Researcher: The target is inositol-phosphate phosphatase from Nocardioides: MLVATGFSYDRDVRRAQAESLVRLLPQVRDIRRLGSCALDLCLLGSGHLDGYVEEGVNLWDHAAAALVARAGGARWELLAGASGRDLLVAAPAASYDAFRDAVLGAGYARSGGPSPRGE

The starting minibinder is: MTEKEYLKKGFLKLLAMFIEYDFNGSKGEKIAKIFLEQLDKNLDIVPPNPKDQEKYEELKRRYGR

Co-folded model of the target and the binder:
Amino acid sequence: MLVATGFSYDRDVRRAQAESLVRLLPQVRDIRRLGSCALDLCLLGSGHLDGYVEEGVNLWDHAAAALVARAGGARWELLAGASGRDLLVAAPAASYDAFRDAVLGAGYARSGGPSPRGE
Amino acid sequence: MTEKEYLKKGFLKLLAMFIEYDFNGSKGEKIAKIFLEQLDKNLDIVPPNPKDQEKYEELKRRYGR
């Protein structure tokens, strides 16, 4: 499982992302940091990537890429991130629930808080 | 900014990205064709200009639609 992510310029958010990544990293084959959410989502839709997770991504800025990824067979949700920003979680539809559970278990999202419905 | 304005910016960003980044292979062709289909569904919110039209036509030549 190749998983794409990115890191916030905010040092406190980035520390939280790093802590969650420690727990996520043993559950995946490798991480990719390509520097573009739009590229990551398109590569997810094409099957070049197997997952995407990043806090601090504004869905409205990437809505077109999210539509392309979904049309390519991915599912995604916006969740409440651990640092209080939107967390975008995406993976192929068949493995989405398993990927989301790994992301939640790693600590990326606020536990017990309201979650927006994606799509 | 409205939802339509965000989508317009996103489609123009993707158009530039697909021109610049070559998605070689059958997986790349698949996602480029999906992008073109999504763009075609949203042409009413992506206003025409010669530069963006040229990119769109080039992408269609490259990926066969």
């Amino acid at each position: 499982m190749l998983v794409a992510t990115g890191f916030s310029y905010d040092r406190d958010v980035r520390r939280a992302q790093a802590e969650s990544l420690v727990r996520l990293l043993p559950q995946v084959r490798d991480i990719r940091r390509l520097g573009s959410c739009a590229l990551d989502l398109c590569l997810l839709g094409s099957g070049h990537l197997d997952g995407y997770v990043e806090e601090g991504v504004n869905l409205w800025d990437h809505a077109a890429a999210a539509l392309v990824a979904r049309a390519g067979g991915a599912r995604w949700e916006l969740l409440a991130g651990a640092s209080g920003r939107d967390l975008l979680v995406a993976a192929p539809a068949a493995s989405y629930d398993a990927f989301r559970d790994a992301v939640l278990g790693a600590g990326y999202a606020r536990s017990g808080g309201p979650s927006p419905r994606g799509e | 900014m409205t939802e339509k304005e965000y989508l317009k910016k996103g489609f123009l960003k993707l158009l530039a990205m697909f021109i610049e980044y070559d998605f070689n292979g059958s997986k790349g062709e698949k996602i480029a064709k999906i992008f073109l289909e999504q763009l075609d569904k949203n042409l009413d919110i992506v206003p025409p200009n010669p530069k963006d039209q040229e990119k769109y036509e080039e992408l269609k030549r490259r990926y066969g639609r």

Modeller: All structures and binding effects discussed here are computed predictions, not laboratory measurements.

Researcher: Is the binder variant with M17L and Q38F an upgrade or a downgrade?

Modeller: A large predicted downgrade, so the start remains the parent sequence. The binder's Met17, on helix 1, lies against target Ala38, Leu39 and Cys42, and its Gln38, on helix 2, against target Val68 and Ala71. The variant cannot be placed reliably. Branched leucine or bulky phenylalanine may fit poorly.

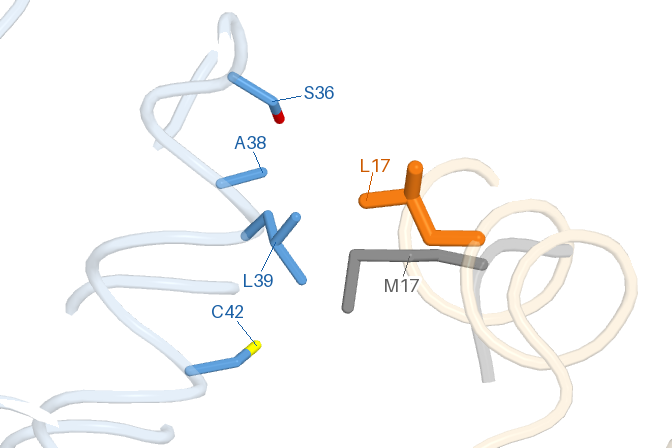
M17L beside target Ala38, Leu39 and Cys42, with the old side chain gray, the new one orange and target residues blue. Here and below, any dashes link polar atoms that lie close in one sampled model; the text follows the consensus of the predictions, so the two can differ.

Researcher: How do you rate L7E with K27D?

Modeller: Very harmful, by prediction. Binder Leu7 touches target Ala63, while binder Lys27 meets target His48 and hydrogen-bonds to the Gly47 backbone. No dependable pose remains. Plausibly, glutamate dislikes the nonpolar contact, and aspartate cannot donate lysine's hydrogen bond.

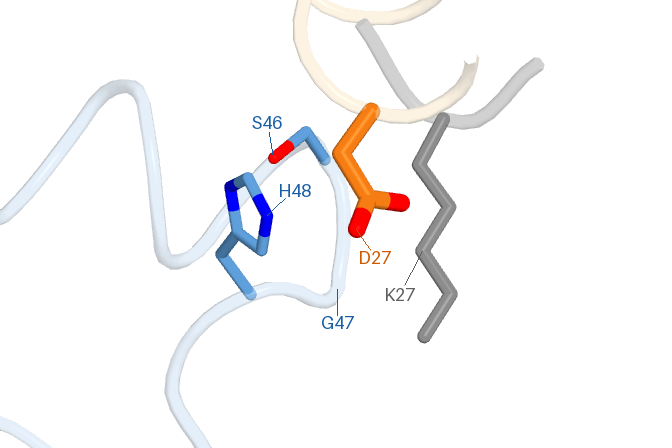
K27D beside target Ser46, Gly47 and His48.

Researcher: Categorise K13R, F18K, K27R and I31F together: affinity-enhancing, reducing or neutral?

Modeller: Strongly affinity-reducing, as modelled, with no trustworthy pose. In the parent sequence, Lys13 grazes the target, Lys27 bonds to it, Phe18 covers target Cys42, and Ile31 nestles among target Cys42, Gly45, Ser46 and Val68. Charge at 18 or crowding at 31 could be responsible, but neither is isolated.

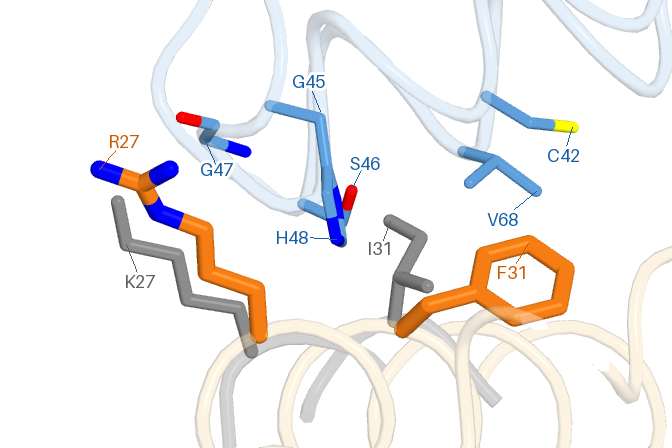
I31F and K27R near target Cys42, Gly47, His48 and Val68.

Researcher: Real talk, is F23M good or bad news?

Modeller: Bad news: predicted binding suffers. Phe23, in the binder's loop, rests on target Leu39, and with methionine the placement becomes uncertain. A rigid ring may support this loop better than a flexible chain.

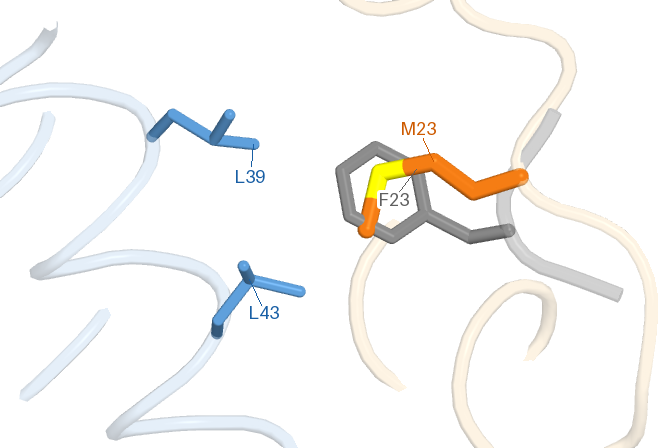
F23M beside target Leu39 and Leu43.

Researcher: In which direction does K30R push binding?

Modeller: Upward, in the prediction, and it joins the parent sequence. Lys30, on binder helix 2, only brushes target Gly45 and Gly72. Arginine hydrogen-bonds to both backbones, probably because its broad guanidinium group can bridge two carbonyls.

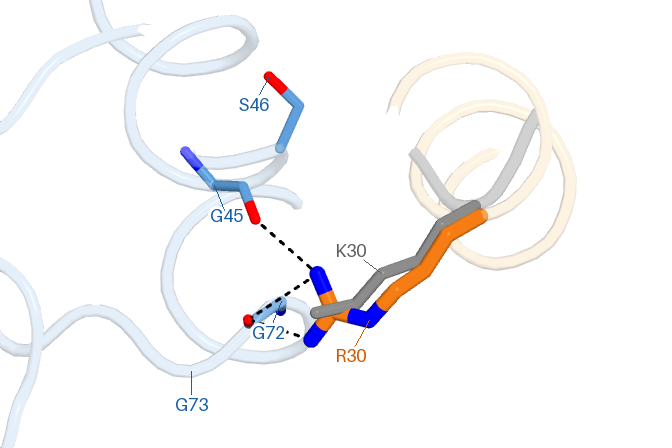
K30R beside target Gly45 and Gly72.

Researcher: How would binding shift if the binder took on K9Y?

Modeller: It is not expected to shift, and the mutation is left out. Neither lysine nor tyrosine at this helix 1 position keeps a lasting contact with the target.

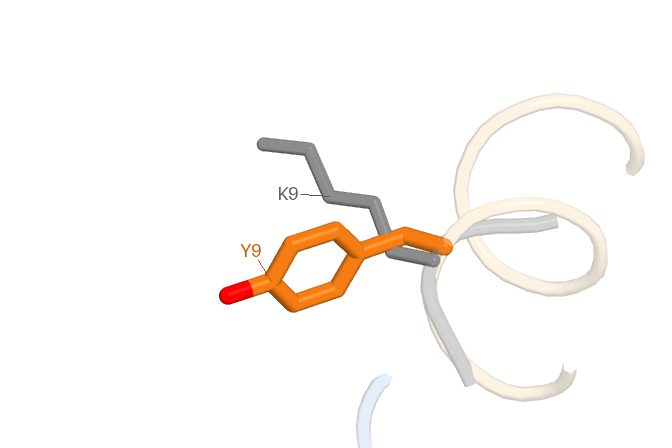
K9Y, with no target residue near enough to draw.

Researcher: Is Y6S with F23M an upgrade or a downgrade?

Modeller: A steep predicted downgrade, with no reliable pose. The binder gives up two rings: Tyr6, against target Trp60 and Asp61, and Phe23, against target Leu39 and Leu43. F23M is unfavorable alone, so serine need not be to blame.

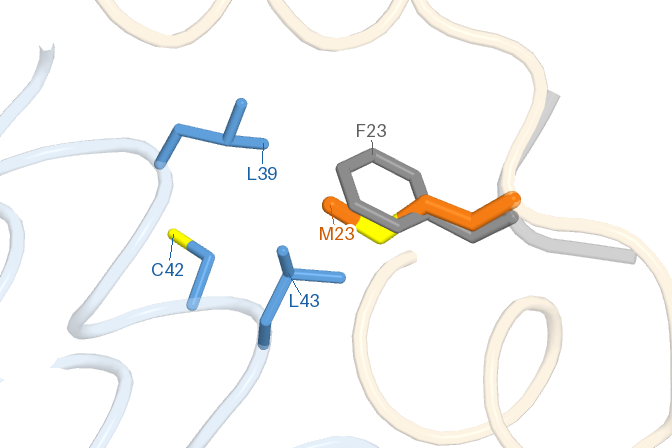
F23M near target Leu39, Cys42 and Leu43.

Researcher: Rate Y6S with K9Y.

Modeller: Beneficial, by prediction, and both are kept. Binder Ser6 touches target Leu59 and Trp60, where tyrosine meets Trp60 and Asp61. The binder's Tyr9 and Met1 now reach Trp60 too. Since K9Y alone is neutral, the small serine may make room for the new ring to engage.

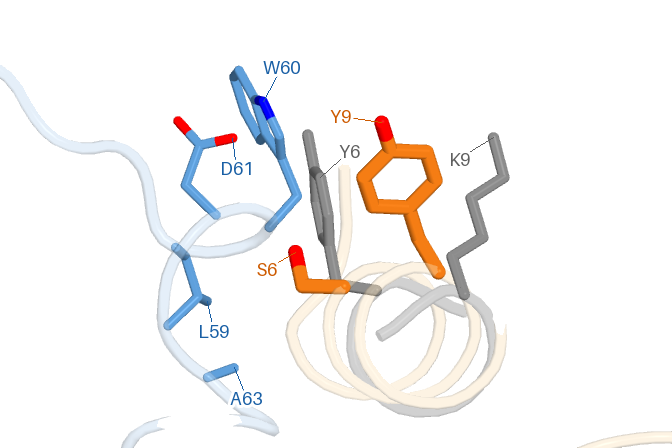
Y6S and K9Y near target Leu59, Trp60 and Asp61.

Researcher: Categorise the variant with K8R, I19V, K27R and N42Y.

Modeller: Affinity-enhancing, as computed, and all four carry forward. Binder Lys27 now touches only target His48, whereas arginine also lies along Ser46 and Gly47 and hydrogen-bonds to the Gly47 backbone. Binder Tyr42 reaches target Leu67, which asparagine does not. Positions 8 and 19 stay off the interface, so 27 and 42 are likelier contributors, though neither is isolated.

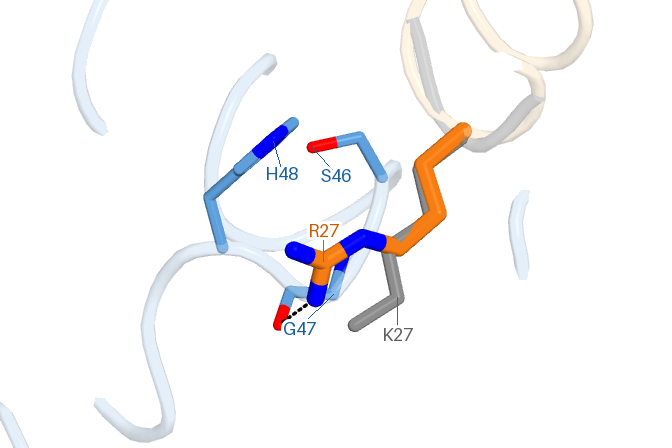
K27R beside target Ser46, Gly47 and His48.

Researcher: Is S6N with F23M good or bad news?

Modeller: Bad news: modelled binding suffers greatly. Binder Asn6 gains hydrogen bonds to target Trp60, but the binder's Met1 and Tyr9 lose that ring, and its residue 23 slides from target Leu39 to Leu43. The new bonds and some added packing elsewhere apparently fail to compensate.

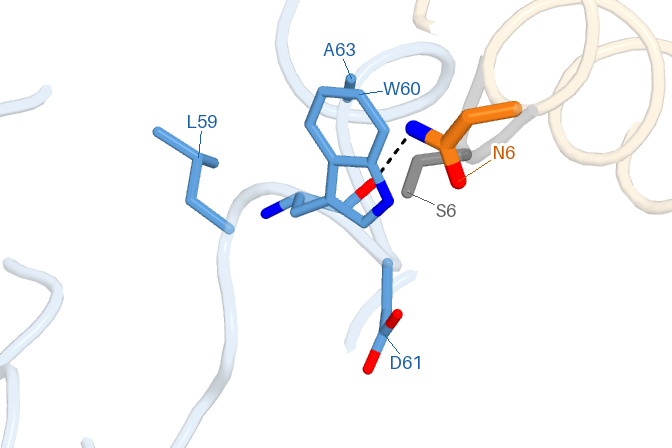
S6N near target Leu59, Trp60 and Asp61.

Researcher: Which way does Q38W push binding?

Modeller: Sharply downward, in the prediction. Binder Gln38 fits against target Val68 and Ala71, and tryptophan leaves no convincing pose. Its double ring is probably too large for this spot between helices.

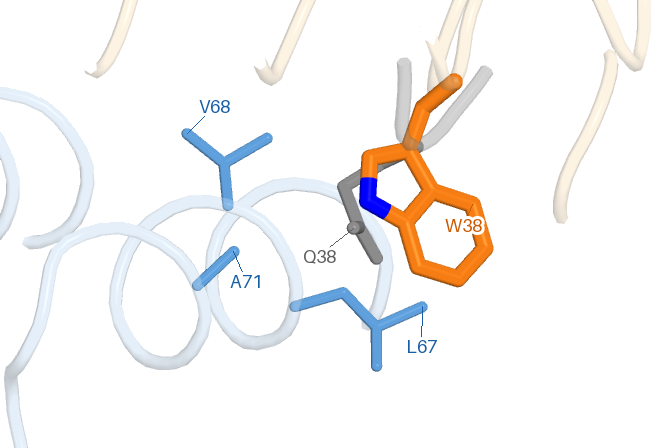
Q38W beside target Leu67, Val68 and Ala71.

Researcher: How would binding shift with S6Q and Q38F?

Modeller: It is expected to weaken greatly, and the placement is unresolved. Both mutations add bulk, at binder position 6 against target Leu59 and Trp60, and at 38 against target Val68 and Ala71. Every variant with a ring at 38 has fared poorly, which suggests crowding.

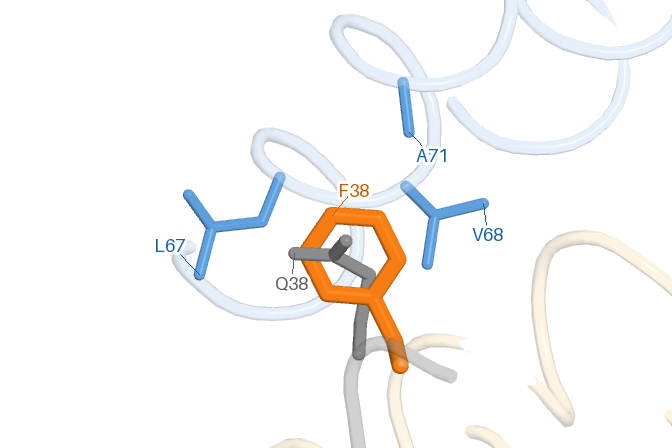
Q38F beside target Leu67, Val68 and Ala71.

Researcher: Are L7I, G10V, R27D and Q38L together an upgrade or a downgrade?

Modeller: A large predicted downgrade, without a dependable pose. Aspartate cannot replace binder Arg27's bond to target Gly47, and valine adds bulk where binder Gly10 skims target Trp60 and Ala64. Either could mask what happens at binder position 7, by target Ala63, or 38, by target Val68.

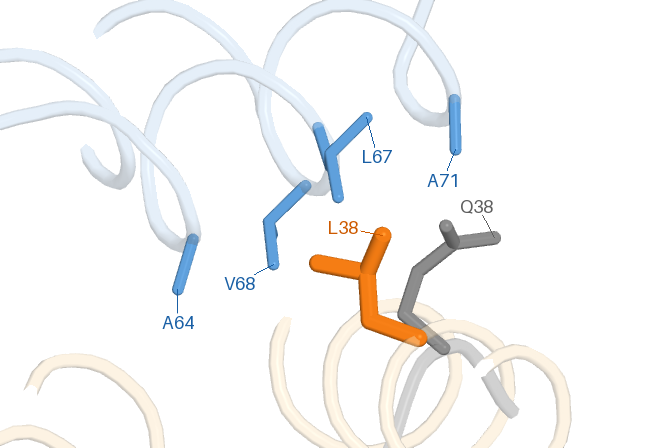
Q38L near target Leu67, Val68 and Ala71, with the variant laid onto the parent's pose.

Researcher: Rate Y21M with P47Q.

Modeller: Beneficial, as modelled, and both enter the parent sequence. In the binder's loop, Tyr21 only grazes target Leu39, whereas methionine settles against it as binder Phe23 loses that contact. The flexible nonpolar chain may fit better. Binder position 47 makes no lasting contact either way, though an indirect effect is possible.

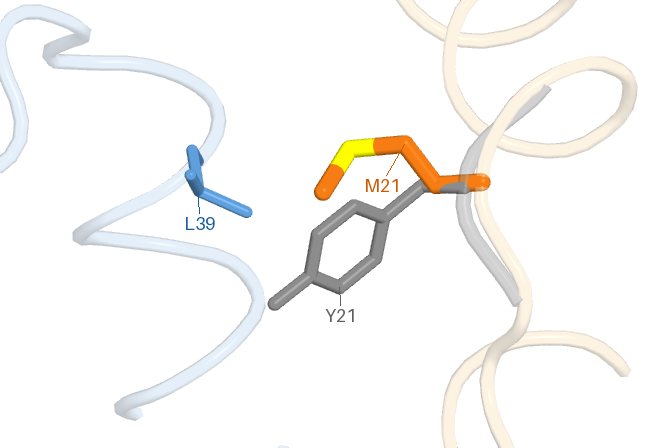
Y21M beside target Leu39.

Researcher: Categorise L14F with I31L.

Modeller: Strongly affinity-reducing, by prediction. Binder Phe14 keeps target Ala64 and Ala65 and adds Ala38 and Cys42, but binder Leu31 loses target Gly45 and Val68. Despite gains elsewhere, the binder's Met17, Met21 and Arg27 also shed contacts. The reshaped core may unsettle its neighbors.

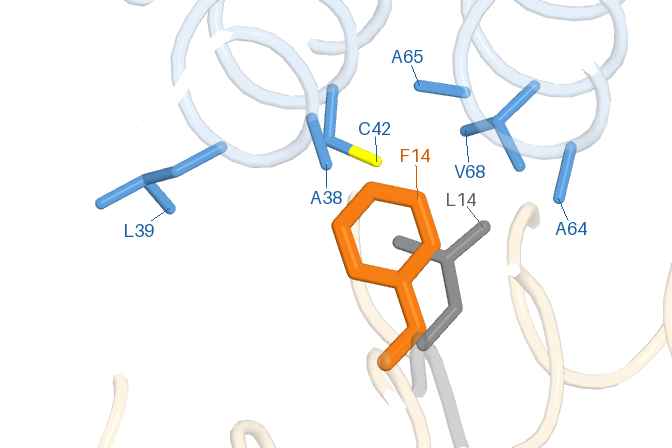
L14F near target Ala38, Cys42, Ala64 and Ala65.

Researcher: Real talk, what is the news on F18M with Y42V?

Modeller: Bad: predicted binding suffers badly. Binder residue 18 still touches target Cys42, but Val42 lacks tyrosine's contact with target Leu67, and binder Phe11 loses Leu67 too. Uncovering that leucine may be the cost, though losing the ring at 18 could also matter.

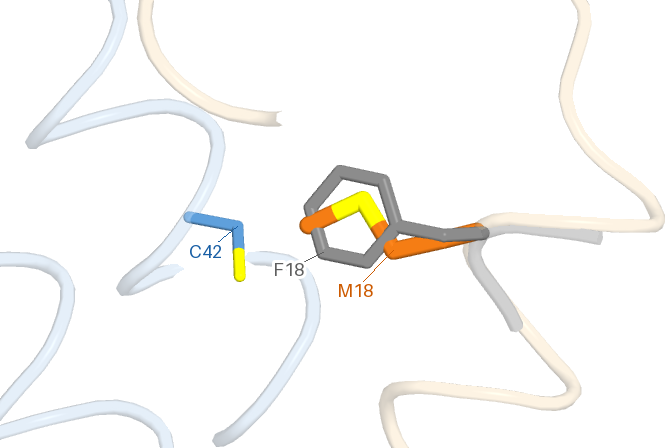
F18M beside target Cys42.

Researcher: In which direction do L7I and F23P push binding?

Modeller: Downward, as computed. Binder Ile7 only skims target Ala63, where leucine sits snugly, and binder Pro23 loses phenylalanine's faint touch on target Leu39 and Leu43. The binder's Met17, Met21 and Arg27 also lose contacts, perhaps because proline reshapes the loop.

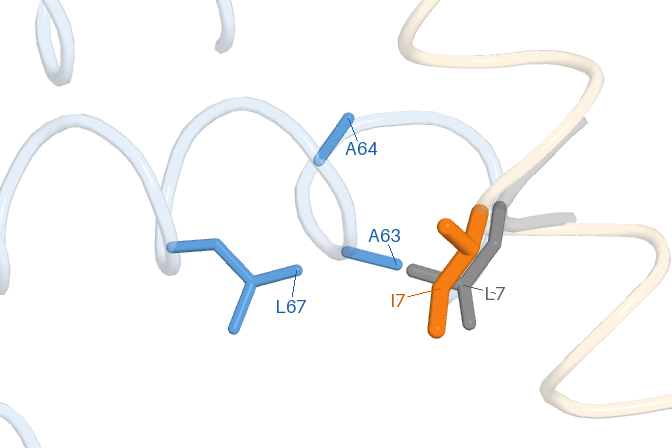
L7I near target Ala63, Ala64 and Leu67.

Researcher: How would binding shift with S6Y and Q38E?

Modeller: It is predicted to weaken greatly. Binder Tyr6 returns to target Trp60 and Asp61, and binder Glu3 replaces Met1 against Trp60. Binder Glu38 keeps glutamine's contacts with target Val68 and Ala71. The contacts explain little, but a charge against that nonpolar patch may be costly.

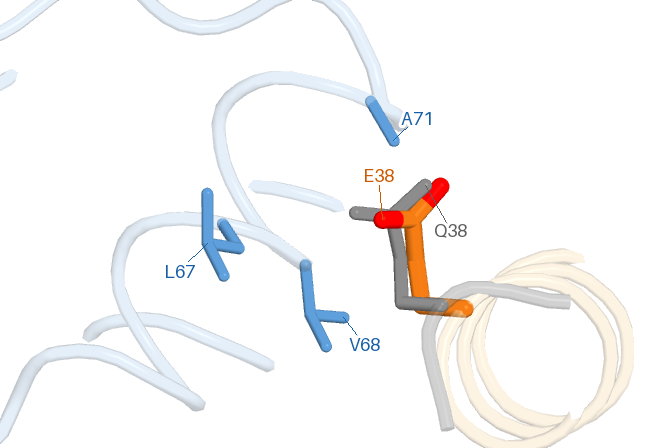
Q38E beside target Leu67, Val68 and Ala71.

Researcher: Is E37D with Q38L an upgrade or a downgrade?

Modeller: A predicted upgrade, and both are kept. Binder Leu38 meets target Leu67 and Val68 in place of Val68 and Ala71, plausibly supplying nonpolar surface without a ring's bulk. Binder residue 37 stays off the target, while binder Lys13 gains a salt bridge to target Asp61. Neither mutation can take sole credit.

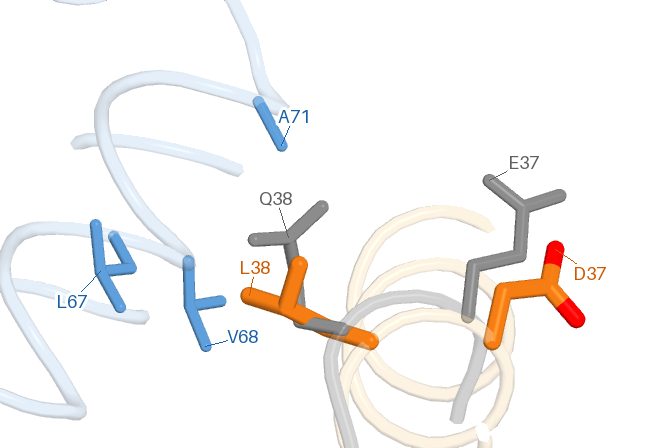
Q38L and E37D, with target Leu67, Val68 and Ala71.

Researcher: Which design is best overall?

Modeller: That variant, predicted to bind far better than the start: MTEKESLRYGFLKLLAMFVEMDFNGSRGERIAKIFLDLLDKYLDIVQPNPKDQEKYEELKRRYGR

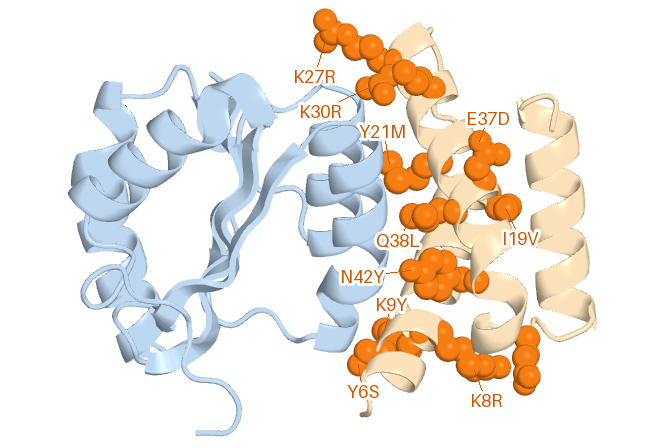
The final complex, with the target pale blue, the binder pale orange and side chains that differ from the start as orange spheres.

Researcher: What does this target want from a binder?

Modeller: The predictions favor a closely fitted nonpolar face. The binder's Leu7, Phe11 and Leu14 cover target Ala63 to Ala65. Its Met17, Phe18, Met21 and Phe23 cover target Leu39 and Cys42, and its Ile31, Ile34, Phe35, Leu38 and Tyr42 cover target Leu67, Val68 and Ala71.

Around that face, they favor arginines at binder positions 27 and 30, donating hydrogen bonds to the backbones of target Gly45, Gly47 and Gly72. They also favor a small binder residue at 6 paired with Tyr9 against target Trp60, and the best design sets its Lys13 opposite target Asp61.

They disfavor aromatic rings at binder position 38 and methionine at 23. On evidence from combined mutations only, they also disfavor acids at 7, 27 or 38, proline at 23, enlarging Ser6 again, and reshaping the core at 14, 17, 18 or 31.